Biochemist: The target is a HEPN domain-containing protein, with this sequence: MRVSPICFSLSGRGRLRDGHMARRHADWLAQARRDLKAARDSLADGNYEWCAFQAQQAAEKALKALLRFHHREIHGHTLVRLLKQIEDIGPIPADLPAMARELDRHYIQPRYPNAFAEGYPGEFYDEETATRCLRYAEEILAFVENRIG

The starting minibinder is: DDDARNDEVYRELAELRSRLFRTARRLMEARYMQDRGDGGDDLDEELDDITDELDEILRELRELFRRNIGSNKALKSELREALRMVQSFLFDLQ

Predicted structure:
């Protein structure tokens, strides 16, 4: 038996047409809020790298929501690239690009070739870094929510 | 015997969470490369492989949850958190 019309999943086949692939701003924003809650939960549980990943995901989906709110195509996945597209719409707070760069930097793996070979990923992040990532994601989401109104 | 089964379920969950974390790192690297304009056939294949692995992890988490539906609340909460995380990554891939 399939569960209901949950915002978490579609009823099986869903909308697999072009319209479905262009998610509405409200869908992106709802998922951004869920990711932010998950980041808070991860921080509380001491899962610092998970918190950082989820914070970046929350911010990414929030910026995608803003682009869709303005009927723009979404190009790319990094916060830096998404913010450049938002700058084409209008000015952004001066401190947001630095927050985006830091969130993008803290989750990208290439600088640790053997980082995941044996250790639990949380061993490479501390509470201070995770807390900062969460704060930046909260500020980016607040910026987006303020612009959408 | 029940303690042994709970220990085995937590071990299976830990292994799935480890797989999920490694797959999430593969996804982040792939998306970073996409943003640099490295969108060749090899990258498309990697993204398909990542999606398949996330789907497999999701199926295994659902089965683990189903087998343990009468389990303690802490175990069910951890299973739900893992499910939520996989679904969040799949949301962005679709």
């Amino acid at each position: 038996m399939r569960v209901s019309p949950i915002c978490f999943s579609l009823s099986g086949r869903g909308r697999l047409r072009d319209g479905h692939m262009a998610r509405r701003h409200a869908d992106w924003l709802a998922q951004a809020r869920r990711d932010l809650k998950a980041a808070r939960d991860s921080l509380a549980d001491g899962n610092y790298e998970w918190c950082a990943f989820q914070a970046q995901q929350a911010a990414e989906k929030a910026l995608k929501a803003l682009l869709r709110f303005h009927h723009r195509e979404i190009h790319g996945h990094t916060l830096v690239r998404l913010l450049k597209q938002i700058e084409d719409i209008g000015p952004i707070p001066a401190d947001l690009p630095a927050m985006a760069r830091e969130l993008d930097r803290h989750y990208i793996q290439p600088r640790y070739p053997n980082a995941f070979a044996e250790g639990y990923p949380g061993e490479f992040y501390d509470e201070e870094t995770a807390t900062r990532c969460l704060r930046y994601a909260e500020e980016i989401l607040a910026f987006v929510e303020n612009r959408i109104g | 015997d029940d303690d042994a089964r709970n220990d085995e379920v937590y071990r299976e969950l830990a292994e799935l969470r480890s797989r999920l974390f490694r797959t999430a790192r593969r996804l982040m690297e792939a998306r970073y490369m996409q943003d640099r304009g490295d969108g060749g056939d090899d990258l498309d294949e990697e993204l398909d492989d990542i999606t398949d692995e996330l789907d497999e992890i999701l199926r295994e988490l659902r089965e683990l949850f189903r087998r343990n539906i009468g389990s303690n609340k802490a175990l069910k909460s951890e299973l739900r958190e893992a499910l939520r995380m996989v679904q969040s990554f799949l949301f962005d891939l679709q």

Structural biologist: Nothing here has been assayed; all structures and effects on binding are computed predictions.

Biochemist: Is predicted binding lower or higher after Ala24Gly in the binder?

Structural biologist: Essentially the same. Ala24, in helix 1, rests against target Phe53. Glycine gives up that contact, and the shifted binder loses salt bridges elsewhere, yet these losses hardly register. The starting design remains the template, our best so far.

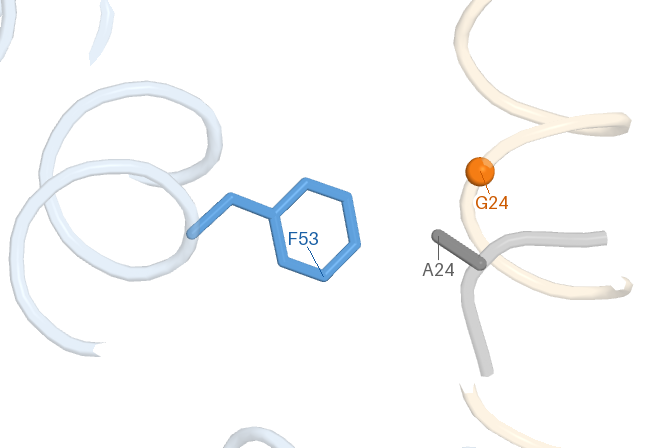
Ala24Gly beside target Phe53, with the old side chain gray, the new one orange and target residues blue. Throughout, dashed lines are the polar contacts of just the one model drawn; a bond that most other predictions lack is treated as absent in the text.

Biochemist: Is Asp35Tyr an upgrade?

Structural biologist: No, a large predicted downgrade. Binder Asp35 hydrogen-bonds to the target's His77 and Thr78 and forms a salt bridge with its Arg81. With tyrosine, the complex cannot be modelled confidently. A bulky, neutral ring probably cannot replace a small carboxylate here.

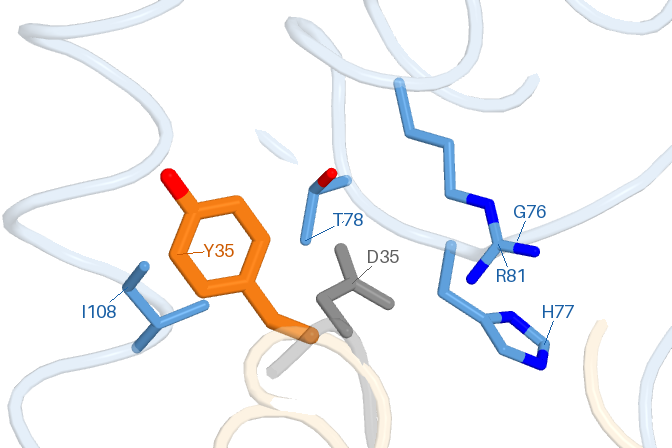
Asp35Tyr with target Gly76, His77, Thr78 and Arg81.

Biochemist: Does Phe89Ser outperform the template?

Structural biologist: No, it is predicted to underperform. Phe89, in helix 3, lies against target Gln57, whereas serine makes no lasting contact. Helix 1 also loses contacts with target Phe53 and His77, so the cost may be partly indirect.

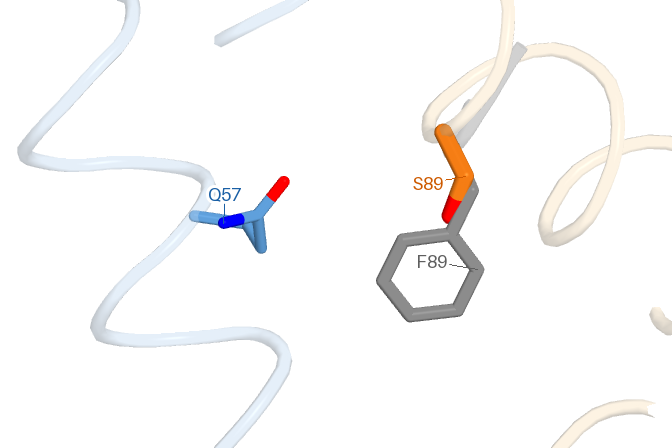
Phe89Ser beside target Gln57.

Biochemist: Should I worry that Gln34Leu/Met85Val might wreck binding?

Structural biologist: Yes, binding is predicted to worsen greatly. Leucine cannot make binder Gln34's hydrogen bond to target His77. The shorter valine keeps Met85's contact with target Trp50 but no longer reaches Gln54, and the binder shifts. Either replacement could be responsible.

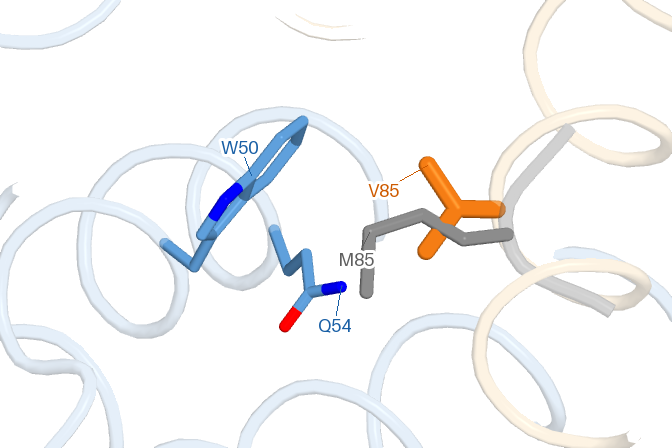
Met85Val with target Trp50 and Gln54.

Biochemist: Should I prioritize making Phe89Tyr/Phe91Gln?

Structural biologist: No, predicted binding falls. Binder Phe91 nestles among target Arg23, Trp28, Gln31 and Lys61, and glutamine retains only Arg23. At binder position 89, tyrosine trades target Gln57 for Phe53. Losing the ring at 91 is a plausible cause, but this mutant cannot separate the two.

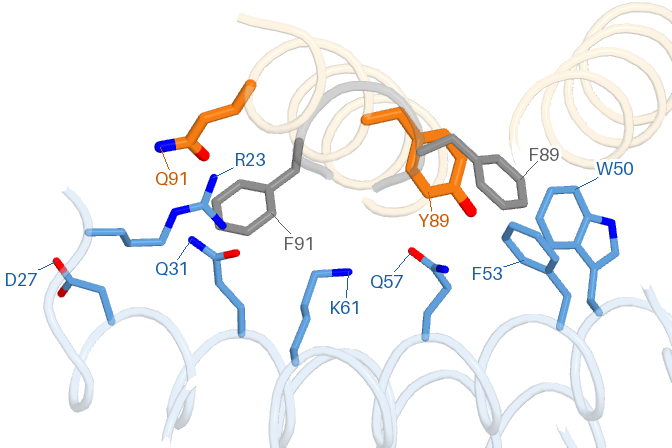
Phe89Tyr/Phe91Gln with target Arg23, Gln31, Phe53, Gln57 and Lys61.

Biochemist: Does Glu81Ala/Phe89Ile raise or lower predicted binding?

Structural biologist: It raises it. Binder Glu81 sits near the like charges of target Asp41 and Asp45. Alanine removes that charge, touches target Trp50 and makes a backbone hydrogen bond to Gln54 as the binder resettles. Ile89 only grazes target Gln57. Relief of repulsion may explain the gain, though neither replacement is tested alone. This mutant becomes the template.

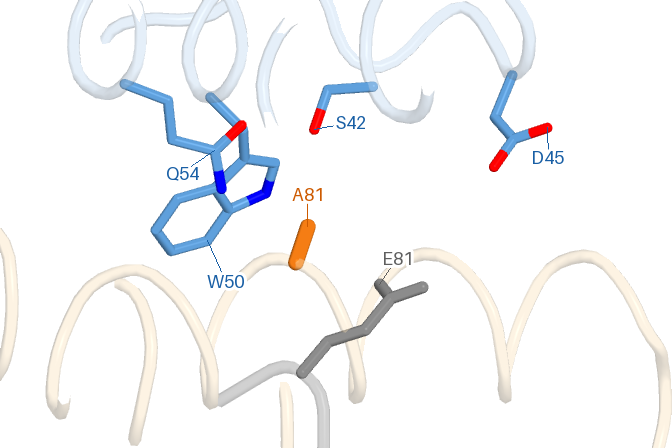
Glu81Ala with target Ser42, Asp45, Trp50 and Gln54.

Biochemist: Would Leu20Met count as an upgrade?

Structural biologist: No, a predicted downgrade. Both side chains contact target Trp50 from helix 1, but the binder moves and its Asp35 loses the salt bridge to target Arg81. Flexible methionine may hold this arrangement less firmly.

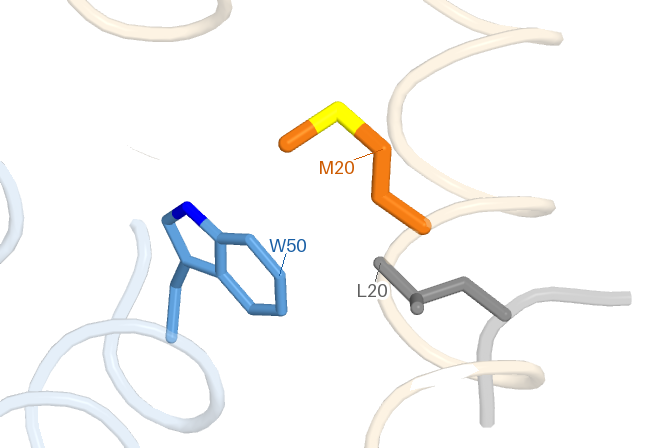
Leu20Met beside target Trp50.

Biochemist: Is it fair to say Phe91Val/Gln94Asp beats the template?

Structural biologist: No, it does worse in the predictions. Valine keeps the backbone hydrogen bond to target Arg23 but loses all the ring's packing. At the binder's tip, Asp94 merely brushes Arg23, where Gln94 made a backbone hydrogen bond. Both losses could contribute.

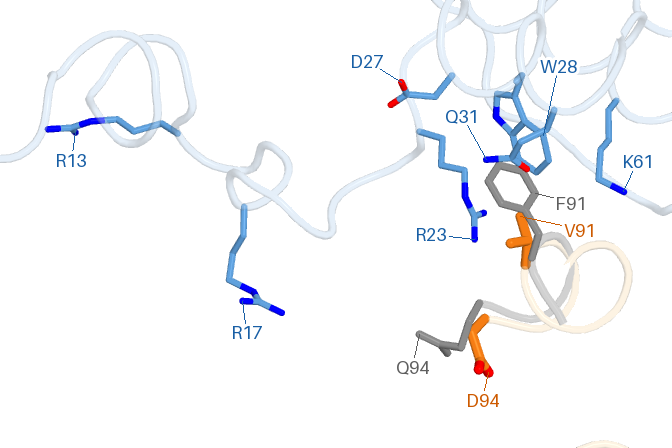
Phe91Val/Gln94Asp with target Arg23, Trp28, Gln31 and Lys61.

Biochemist: I'm worried about Asp92Ser. Should I be?

Structural biologist: No, modelled binding is about unchanged. Binder Asp92 pairs with target Lys64 but also lies near the negative Glu60. Serine has neither interaction and just skims target Gln57 and Lys61, so lost attraction and relieved repulsion may cancel. The template keeps aspartate.

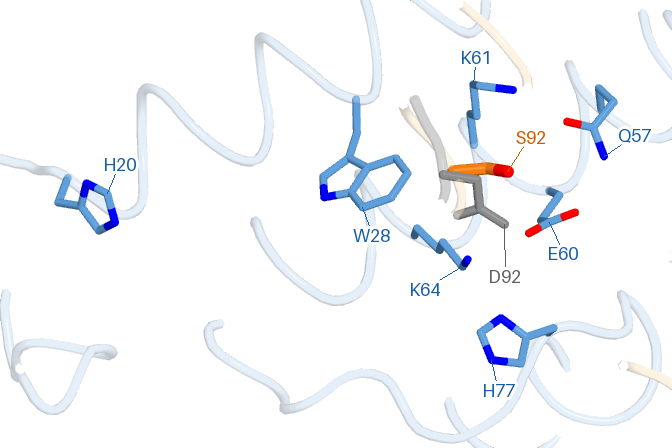
Asp92Ser with target Gln57, Glu60, Lys61 and Lys64.

Biochemist: Does Glu78Ile deserve priority?

Structural biologist: No, binding is expected to drop. Binder Glu78, in helix 3, lies against target Trp50. Isoleucine is more hydrophobic, yet it loses that contact and scarcely reaches target Asn47. Its shorter, branched shape may fit less well.

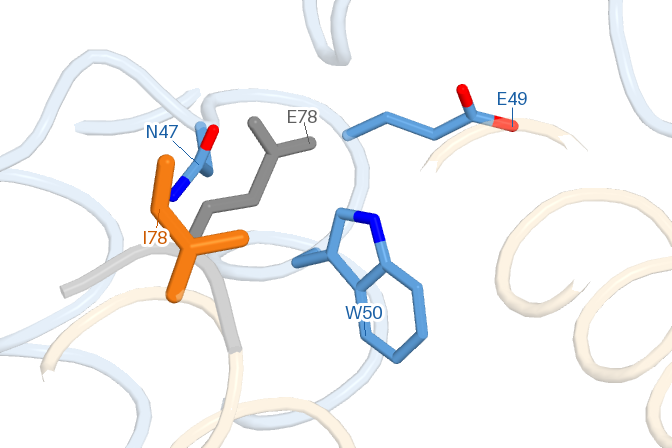
Glu78Ile with target Asn47, Glu49 and Trp50.

Biochemist: Which way does Phe91Glu move binding?

Structural biologist: Down, by prediction. Glutamate gains a salt bridge with target Arg34, but the packing around target Trp28 disappears and the binder sits differently. This replacement comes alone, so it strengthens the inference that the ring matters.

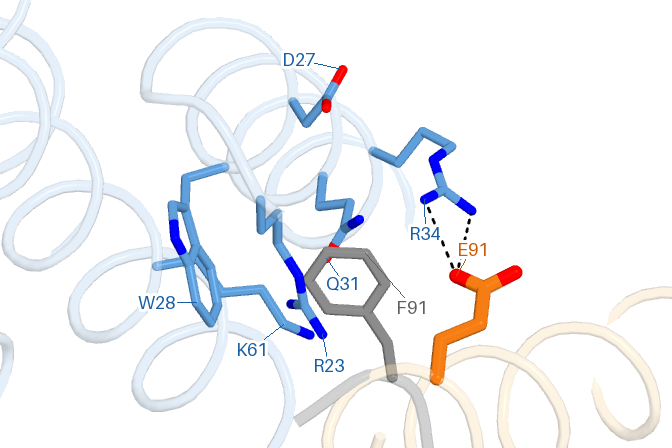
Phe91Glu with target Arg23, Trp28, Arg34 and Lys61.

Biochemist: And is Ser88Glu an upgrade?

Structural biologist: No, a severe predicted downgrade. Binder Ser88 hydrogen-bonds to target Asp35, Gln57 and Lys61. Glutamate reaches target Arg34, but abandons that network and brings negative charge near the target's Asp35. It is probably too long and unsuitably charged.

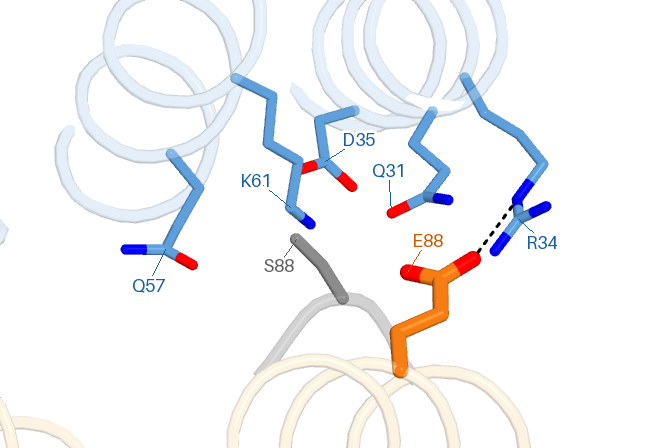
Ser88Glu with target Arg34, Asp35, Gln57 and Lys61.

Biochemist: Does Ile89Tyr outdo the template?

Structural biologist: No, it is predicted to fall short. Tyrosine packs against target Gln57, which isoleucine hardly touches, so the contacts do not explain this loss.

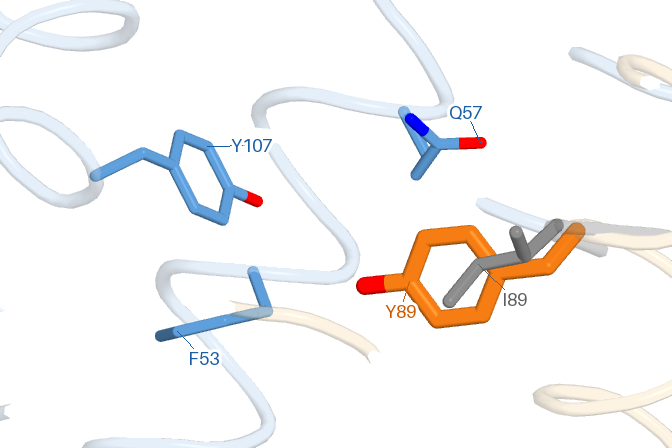
Ile89Tyr with target Phe53, Gln57 and Tyr107.

Biochemist: Is there reason to worry about Phe21Trp/Asp35Phe?

Structural biologist: Yes, predicted binding is far weaker. At binder position 21, tryptophan keeps target Glu49 and Trp50 and adds Phe116, Tyr120 and Pro121. At binder position 35, phenylalanine loses the salt bridge to target Arg81 and finds no stable partner. Given Asp35Tyr, I suspect that loss, but tryptophan's own effect is unknown.

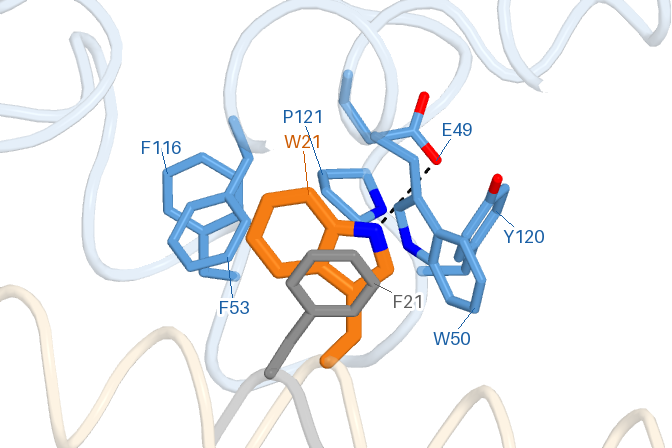
Phe21Trp with target Glu49, Trp50, Phe116, Tyr120 and Pro121.

Biochemist: Should Leu20Phe be a priority?

Structural biologist: Yes, predicted binding rises. Like leucine, phenylalanine contacts target Trp50, and the binder's neighboring Phe21 now reaches target Tyr120. A rigid, flat ring may suit the tryptophan better than leucine or methionine does. This mutant is the new template.

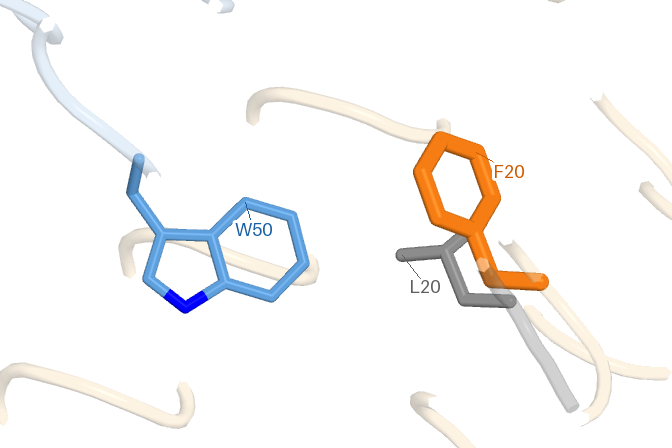
Leu20Phe beside target Trp50.

Biochemist: Is expected binding lower or higher with Ala82Met?

Structural biologist: Higher. Binder Ala82 already touches target Trp50 from helix 3, and methionine has the same partner. Its longer nonpolar side chain probably covers more of the ring. This replacement is kept too.

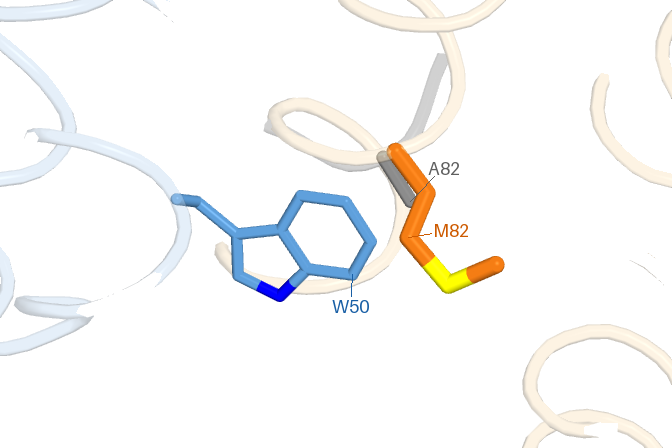
Ala82Met beside target Trp50.

Biochemist: Which design is best overall?

Structural biologist: The one carrying Leu20Phe/Glu81Ala/Ala82Met/Phe89Ile. It has a confidently modelled interface and is predicted to bind far better than the starting design. Its sequence is: DDDARNDEVYRELAELRSRFFRTARRLMEARYMQDRGDGGDDLDEELDDITDELDEILRELRELFRRNIGSNKALKSELRAMLRMVQSILFDLQ

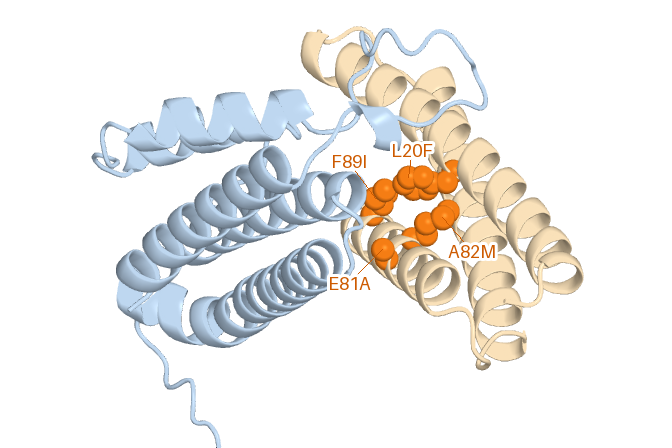
The final complex, with the target pale blue, the binder pale orange and side chains that differ from the start as orange spheres.

Biochemist: So what does this target want from a binder?

Structural biologist: The predictions favor a largely nonpolar cover for target Trp50, supplied by binder Phe20, Phe21, Met82 and Met85, with Glu78 hydrogen-bonding at its edge. Binder position 81 appears to suit a small, neutral residue near the target's acidic Asp41 and Asp45, though that evidence comes from a paired replacement.

Elsewhere they favor keeping binder Phe91 against target Trp28, Asp35 paired with target Arg81, and the small hydroxyl side chain of Ser88 among its hydrogen-bond partners. Binder positions 24 and 92 tolerate the smaller residues tried.

They argue against aromatic rings at binder position 35, glutamate at 88 or 91, methionine at 20, isoleucine at 78, and serine or tyrosine at 89. In these models, a new salt bridge does not repay the loss of close packing or a hydrogen-bond network.